# Nanobody variants against a trigger factor C-terminal domain-containing protein

Target sequence: MVEDETRTVSAGAQTASFEEPDLTGLTQDQLIDLFVNNLVEEKGQNISETEKQQIADDLKDAVMTEILMSLPDYLVNKINDSFENGTASEEMIESVVEESGIDASKIAEKVMIKFRDDYLNNKEEM

Starting nanobody (VHH) sequence: EVQLVESGGGLVQPGRSLTLSCAASGFIVILYAMGWYRQAPGKQRELVALIRRGRTNYADSVKGRFTISRDNAKNSIYLQMNSLRPEDTALYYCAKGVEPDYSISDTEFDYWGQGTQVTVSS

Modelled complex:
């Protein structure tokens, strides 16, 4: 008897903010993980997987922070309300970002480019 | 209204593990420094762990044993406590930093939860 432990692919809805040219199937977090892996290799540092993961987590947090800081107050309040009444989810936060009209992918790209430049020049992270 | 609700405390034997949770409302956790403090009876409250934007810092007494983490979708932070010792016995508080972008070493805190009791007894 085979048990199917693989996550079910969403039958209709896609949660990726990109409309996939060549990156179909990669989440934003997966793209950041790949970006950091390539960046560490480019710099030639010999660091542990734990240290690499910390760098990736820092970048993910920087991207999320910049997106949320770009929201108008009424949408920030909407997210706050959802936490207070227990309705918050990743999907809800994504829908608020979409409602804002902010180009989250462009913000992420800008943050990642600056992060790369700072990392390769040994600057402190944001 | 800012609220911080800790949970997960309890009585455990030395060498065992425990996970504390802190659910936050009234603010977005990722935008602030967040910390875990503890206070044993008759002692001063001390910083145990701090997280800001993916950076973490720990008191020397817990380094290597405790791990702070954040779940942004649940607006929560956690403290994974491994290899617990009797001297870890304390009331553990979740705390919110006053301002975004504070340096970890200079962070001021303006809200604390009620705390959750951790008792490590041999």
């Amino acid at each position: 008897m085979v048990e199917d432990e693989t996550r079910t692919v969403s039958a209709g809805a896609q949660t990726a903010s990109f409309e996939e040219p060549d990156l179909t199937g990669l989440t934003q977090d997966q793209l950041i993980d790949l970006f950091v892996n390539n960046l560490v290799e480019e710099k030639g540092q010999n660091i542990s997987e734990t240290e690499k993961q910390q760098i990736a987590d820092d970048l993910k947090d920087a991207v999320m922070t910049e997106i949320l800081m770009s929201l108008p107050d009424y949408l920030v309040n909407k997210i706050n309300d959802s936490f207070e009444n227990g309705t918050a989810s990743e999907e809800m936060i994504e829908s608020v970002v979409e409602e804002s009209g902010i180009d989250a992918s462009k913000i992420a790209e800008k943050v990642m480019i600056k992060f790369r430049d700072d990392y390769l020049n040994n600057k402190e992270e944001m | 209204e800012v609220q911080l609700v800790e949970s997960g405390g309890g009585l455990v034997q030395p060498g065992r593990s425990l996970t504390l949770s802190c659910a936050a409302s009234g603010f977005i956790v990722i935008l602030y420094a967040m910390g875990w403090y503890r206070q044993a009876p008759g002692k001063q409250r001390e910083l145990v762990a701090l997280i800001r934007r993916g950076r973490t810092n720990y008191a020397d007494s817990v380094k290597g044993r405790f791990t702070i983490s954040r779940d942004n979708a649940k607006n929560s932070i956690y403290l994974q406590m491994n290899s617990l010792r009797p001297e870890d016995t304390a009331l553990y508080y979740c705390a919110k930093g006053v301002e975004p972008d504070y340096s970890i070493s200079d962070t001021e805190f303006d809200y604390w939860g009620q705390g959750t009791q951790v008792t490590v007894s041999s």

The target was a trigger factor C-terminal domain-containing protein from Candidatus Saccharibacteria, and the site was mostly helical, mixing acidic and hydrophobic side chains. In the starting binder, the CDR1 residues Ile28, Ile30 and Leu31 lay against the target's Asp61, Met64, Thr65 and Ile79. CDR2 hydrogen-bonded to target Gln54, Asp61 and Glu125. The binder's framework touched target Phe83 and Glu84, and its Arg70 formed a salt bridge with Asp61.

All structures and binding effects here were computed, not measured. Numbering is sequential along each chain and follows no antibody scheme.

## 1. I104P

Binder Ile104, in CDR3, had no steady contact with the target. Proline was predicted to leave binding about the same. It made no lasting contact either, which suggests that the position mattered little in this pose. The starting design remained the current lead.

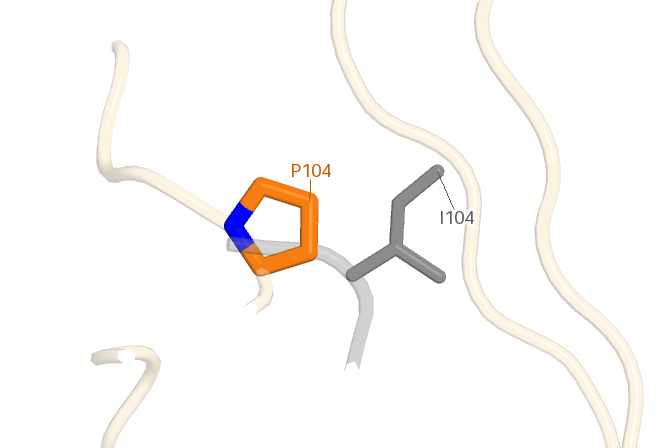
I104P, with the old side chain gray and the new one orange; target residues, blue in other close-ups, are too distant to appear. Throughout, dashed lines are the polar contacts of just the one model drawn; the description keeps to bonds found in a majority of the models.

## 2. Y102G

Binder Tyr102, also in CDR3, likewise lacked a stable partner on the target. Replacing it with glycine was predicted to improve binding, and the change was carried forward. Gly102 made no steady contact, so the contacts did not explain the gain.

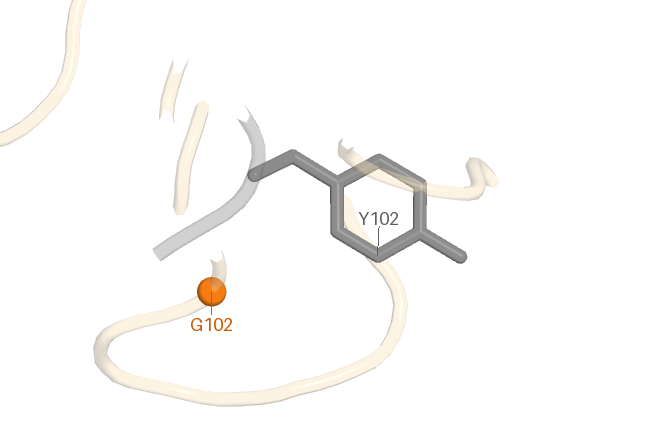
Y102G, with no target residue near enough to draw.

## 3. D101G

The neighboring CDR3 residue, Asp101, rested against target Met69. Glycine here was predicted to impair binding and was not kept. The variant could not be placed confidently on the target. A second consecutive glycine may have made the loop too flexible.

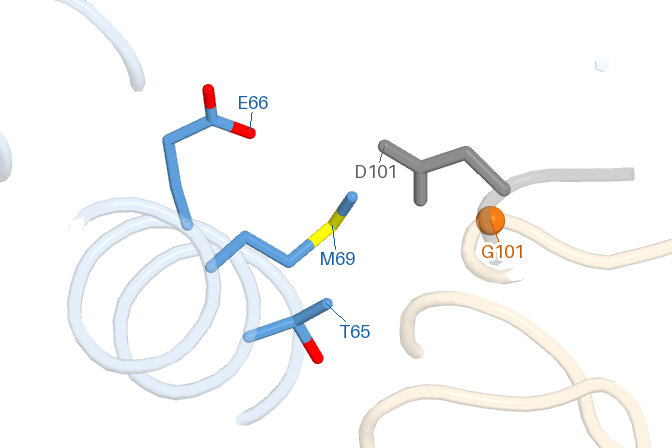
D101G beside target Thr65, Glu66 and Met69.

## 4. R55P

In the binder's CDR2, Arg55 only grazed target Asp58 and Glu125. Proline was predicted to impair binding severely, and no reliable pose emerged. The change removed a positive charge near acidic residues and restricted the backbone, either of which could have been responsible.

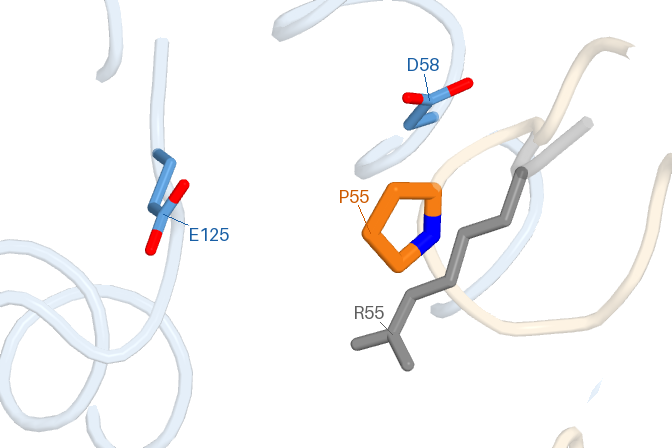
R55P with target Asp58 and Glu125.

## 5. G54K

Binder Gly54, in CDR2, made slight contact with target Gln54, Asp58 and Asp61. The change to lysine was predicted to impair binding greatly. The resulting pose was uncertain. Although a positive charge would seem to suit this acidic patch, there was probably no room for so long a side chain.

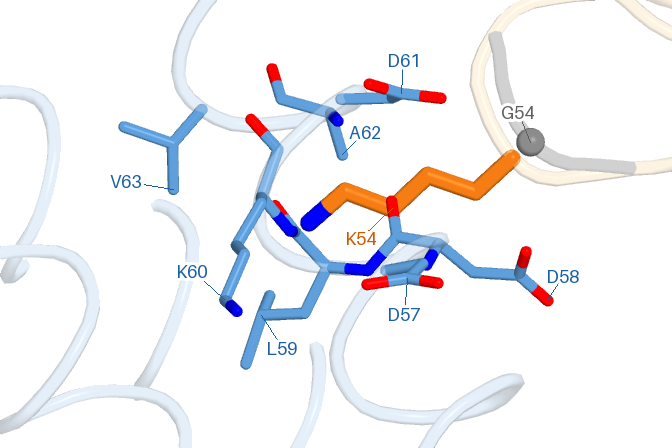
G54K laid onto the earlier design's pose, with target residues Asp57 through Val63.

## 6. I30L

Ile30 of the binder's CDR1 sat against target Asp61 and Met64. Its isomer leucine was predicted to improve binding and joined Y102G in the current lead. Leu30 kept the same partners, while binder Ile28 gained contact with target Leu68 and lost it with Phe83. Moving the side chain's branch point may have let the loop settle more comfortably on the hydrophobic surface.

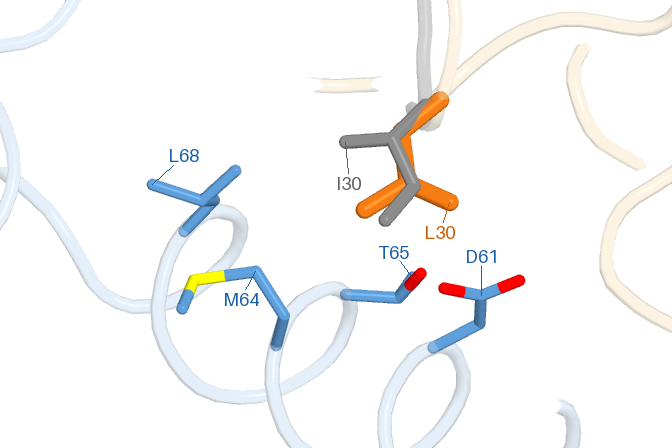
I30L against target Asp61, Met64, Thr65 and Leu68.

## 7. G26L

Binder Gly26, at the start of CDR1, brushed target Asn80 and Glu84. With leucine there, predicted binding was greatly impaired, and the complex had no dependable pose. The loop may have needed backbone angles that favor glycine, or lacked space for a bulky group.

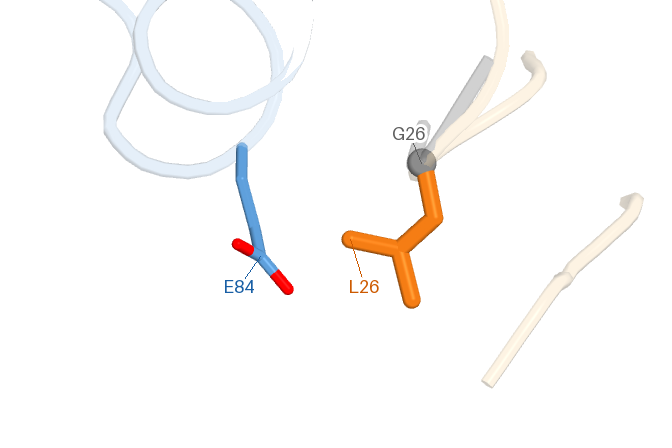
G26L near target Glu84.

## 8. G54A

In the current lead, Gly54 of CDR2 only lightly touched target Asp58. Alanine was predicted to improve binding greatly, and it was carried forward with Y102G and I30L.

Ala54 nestled against target Asp57 and Asp58, and its backbone hydrogen-bonded to Gln54, Asp58 and Asp61. Next to it, binder Arg53 gained packing and a salt bridge with Asp58. A methyl group narrows the backbone's freedom while adding little bulk, so it probably steadied the loop in a shape suited to the acidic helix.

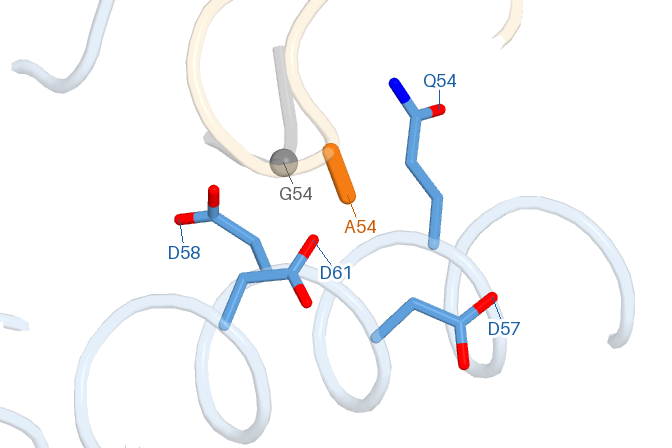
G54A with target Gln54, Asp57, Asp58 and Asp61, the old binder laid onto the new pose.

## 9. A54Y

Binder Ala54 lay against target Asp57 and Asp58, with backbone hydrogen bonds to the same helix. Tyrosine in its place was predicted to impair binding sharply. Tyr54 touched target Asp58 and Met126, but the backbone bonds were gone, and binder Arg53 left Asp58 and Asp61 for a salt bridge with Glu66. The large ring likely pushed CDR2 out of its close fit.

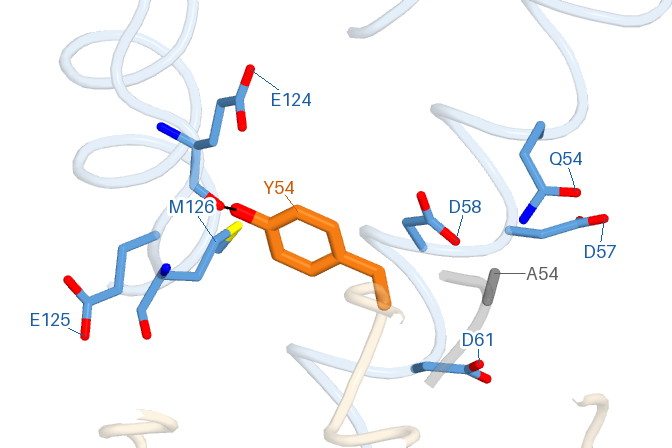
A54Y among target residues including Gln54, Asp57, Asp58, Asp61 and Met126.

## 10. L30Y

Binder Leu30 contacted target Asp61 and Met64. The change to tyrosine was predicted to impair binding heavily. No trustworthy pose was found, but a plausible reading is that the ring was too large for the space that leucine filled.

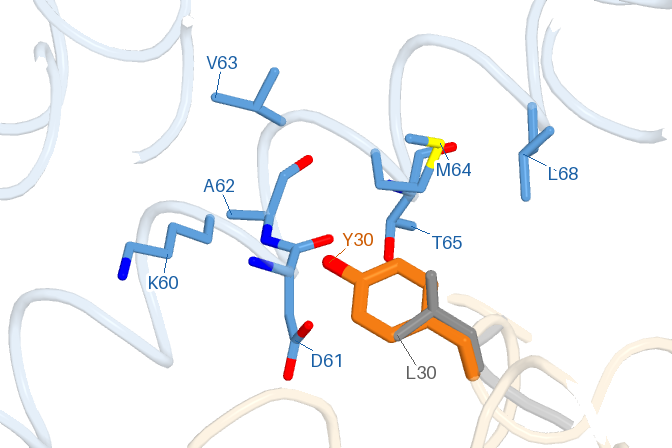
L30Y laid onto the earlier design's pose, with target Lys60 through Thr65 and Leu68.

## 11. R53K

Arg53, in the binder's CDR2, lay along target Asp58, Asp61 and Ala62 and formed a salt bridge with Asp58. Lysine was predicted to impair binding severely. It only skimmed Asp61 and Thr65, and binder Ala54 lost its contact with Asp57 and its backbone bonds to Asp58 and Asp61. Charge alone was apparently insufficient: arginine's longer reach and flat guanidinium group may have held the surrounding loop in place.

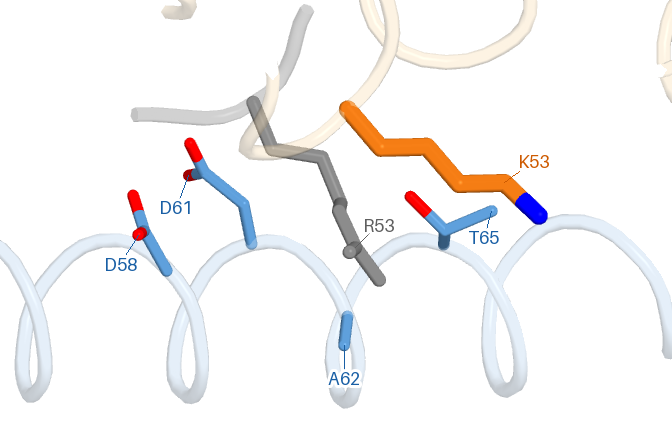
R53K with target Asp58, Asp61, Ala62 and Thr65.

## 12. D101P

In the current lead, Asp101 of CDR3 sat near target Glu66, another negative charge. Proline left predicted binding essentially unchanged and was not adopted. Pro101 had no steady target contact, and binder Ala54 lost its backbone bond to Asp61, perhaps offsetting any relief from repulsion. Though tested in a different lead, the result suggests that glycine's earlier cost came from flexibility more than from losing aspartate.

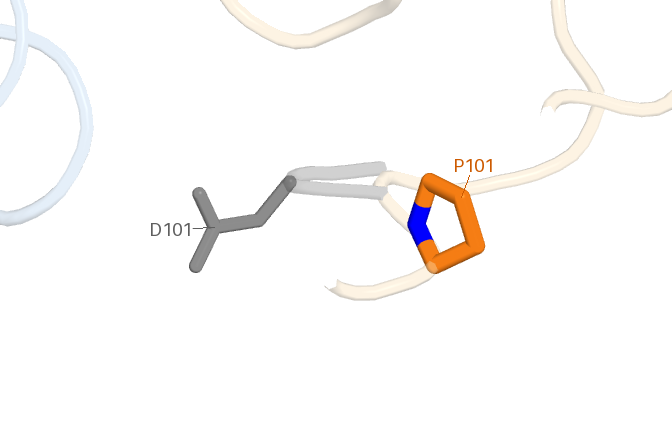
D101P, the old binder laid onto the new pose, with no target residue close enough to show.

## 13. L30H

Leu30 of CDR1 was packed against target Asp61 and Met64. Histidine was predicted to impair binding greatly. His30 hydrogen-bonded to target Asp61 and Thr65 and also touched Met64 and Leu68, yet binder Arg53 lost its hold on Asp58 and Ala62. Burying a polar ring and disturbing CDR2 probably cost more than the new contacts returned.

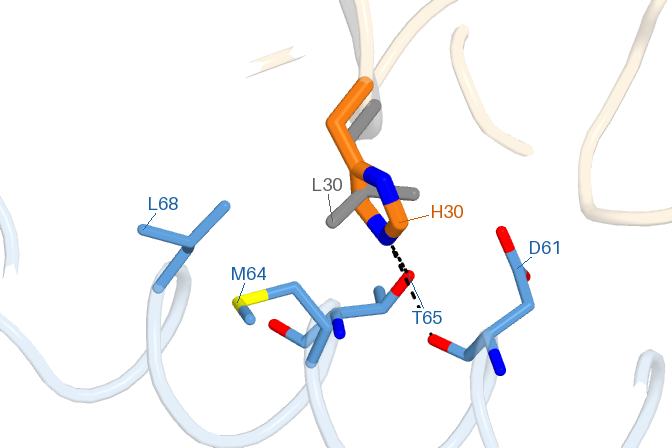
L30H against target Asp61, Met64, Thr65 and Leu68.

## 14. L31Y

Binder Leu31, in CDR1, covered target Thr65, Leu68 and Met69. Tyrosine was predicted to impair binding by a wide margin, and the variant's placement was uncertain. This largely nonpolar patch may have been unable to accommodate a rigid ring tipped with a hydroxyl.

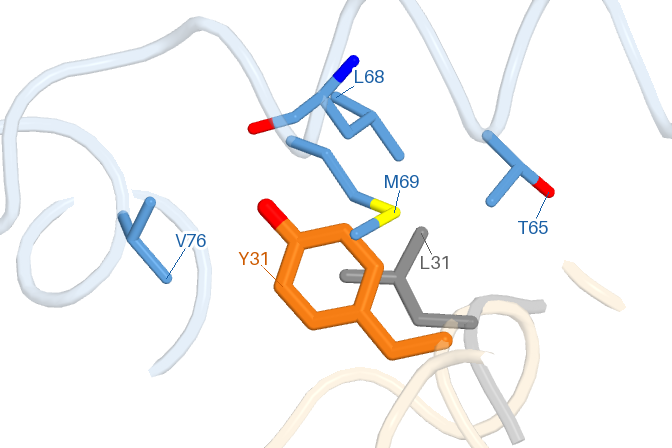
L31Y with target Thr65, Leu68, Met69 and Val76.

## 15. R52L

Arg52 of the binder's CDR2 made only marginal contact with target Asp58. Replacing it with leucine was predicted to impair binding strongly. Leu52 had no stable target contact, and binder Arg53 lost Asp58 and Ala62 while picking up Thr65. Arg52 may therefore have acted indirectly, by supporting the loop or adding positive charge near the acidic helix.

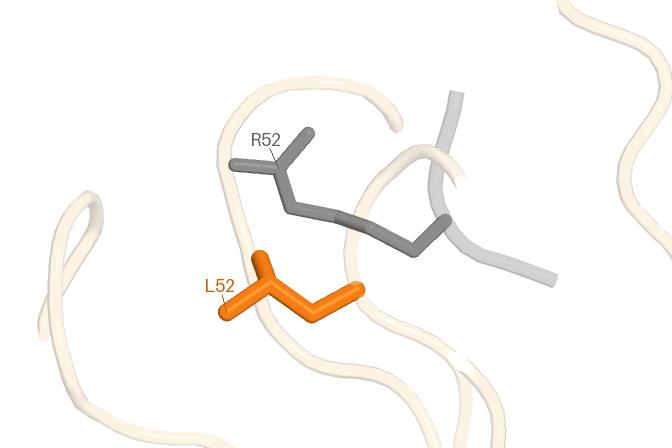
R52L, with no target residue within drawing distance.

## The best design and what the predictions favored

The best design overall came from trial 8 and combined I30L, G54A and Y102G. It was predicted to bind far better than the start, with a confidently modelled interface.

Final sequence: EVQLVESGGGLVQPGRSLTLSCAASGFIVLLYAMGWYRQAPGKQRELVALIRRARTNYADSVKGRFTISRDNAKNSIYLQMNSLRPEDTALYYCAKGVEPDGSISDTEFDYWGQGTQVTVSS

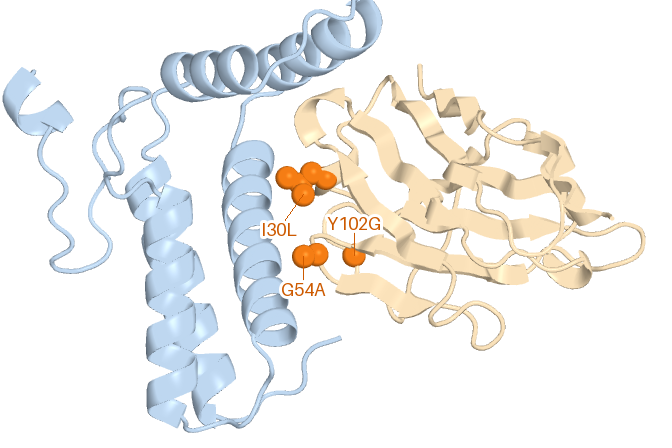
The final complex, with the target pale blue, the binder pale orange and the side chains that differ from the start as orange spheres.

Against the target's acidic patch, the predictions favored an arginine-rich CDR2 with a small alanine at binder position 54, whose backbone bonded to the helix. Binder Arg53 paired with target Asp58, Arg55 with Asp58 and Glu125, and framework Arg70 with Asp61. Arg52 seemed to play a supporting role.

Against target Met64, Leu68 and Met69, they favored aliphatic side chains in CDR1, with leucine the best of those tried at positions 30 and 31. Binder Ile28 and Asn75 extended the interface to target Ile79 and Phe83 but were never varied. In CDR3, glycine was preferred to tyrosine at 102, for unclear reasons.

The predictions argued against large side chains at binder positions 26 and 54, aromatic rings at 30 and 31, and glycine at 101. They also disfavored every replacement tried for the CDR2 arginines, even lysine at 53, which kept the charge.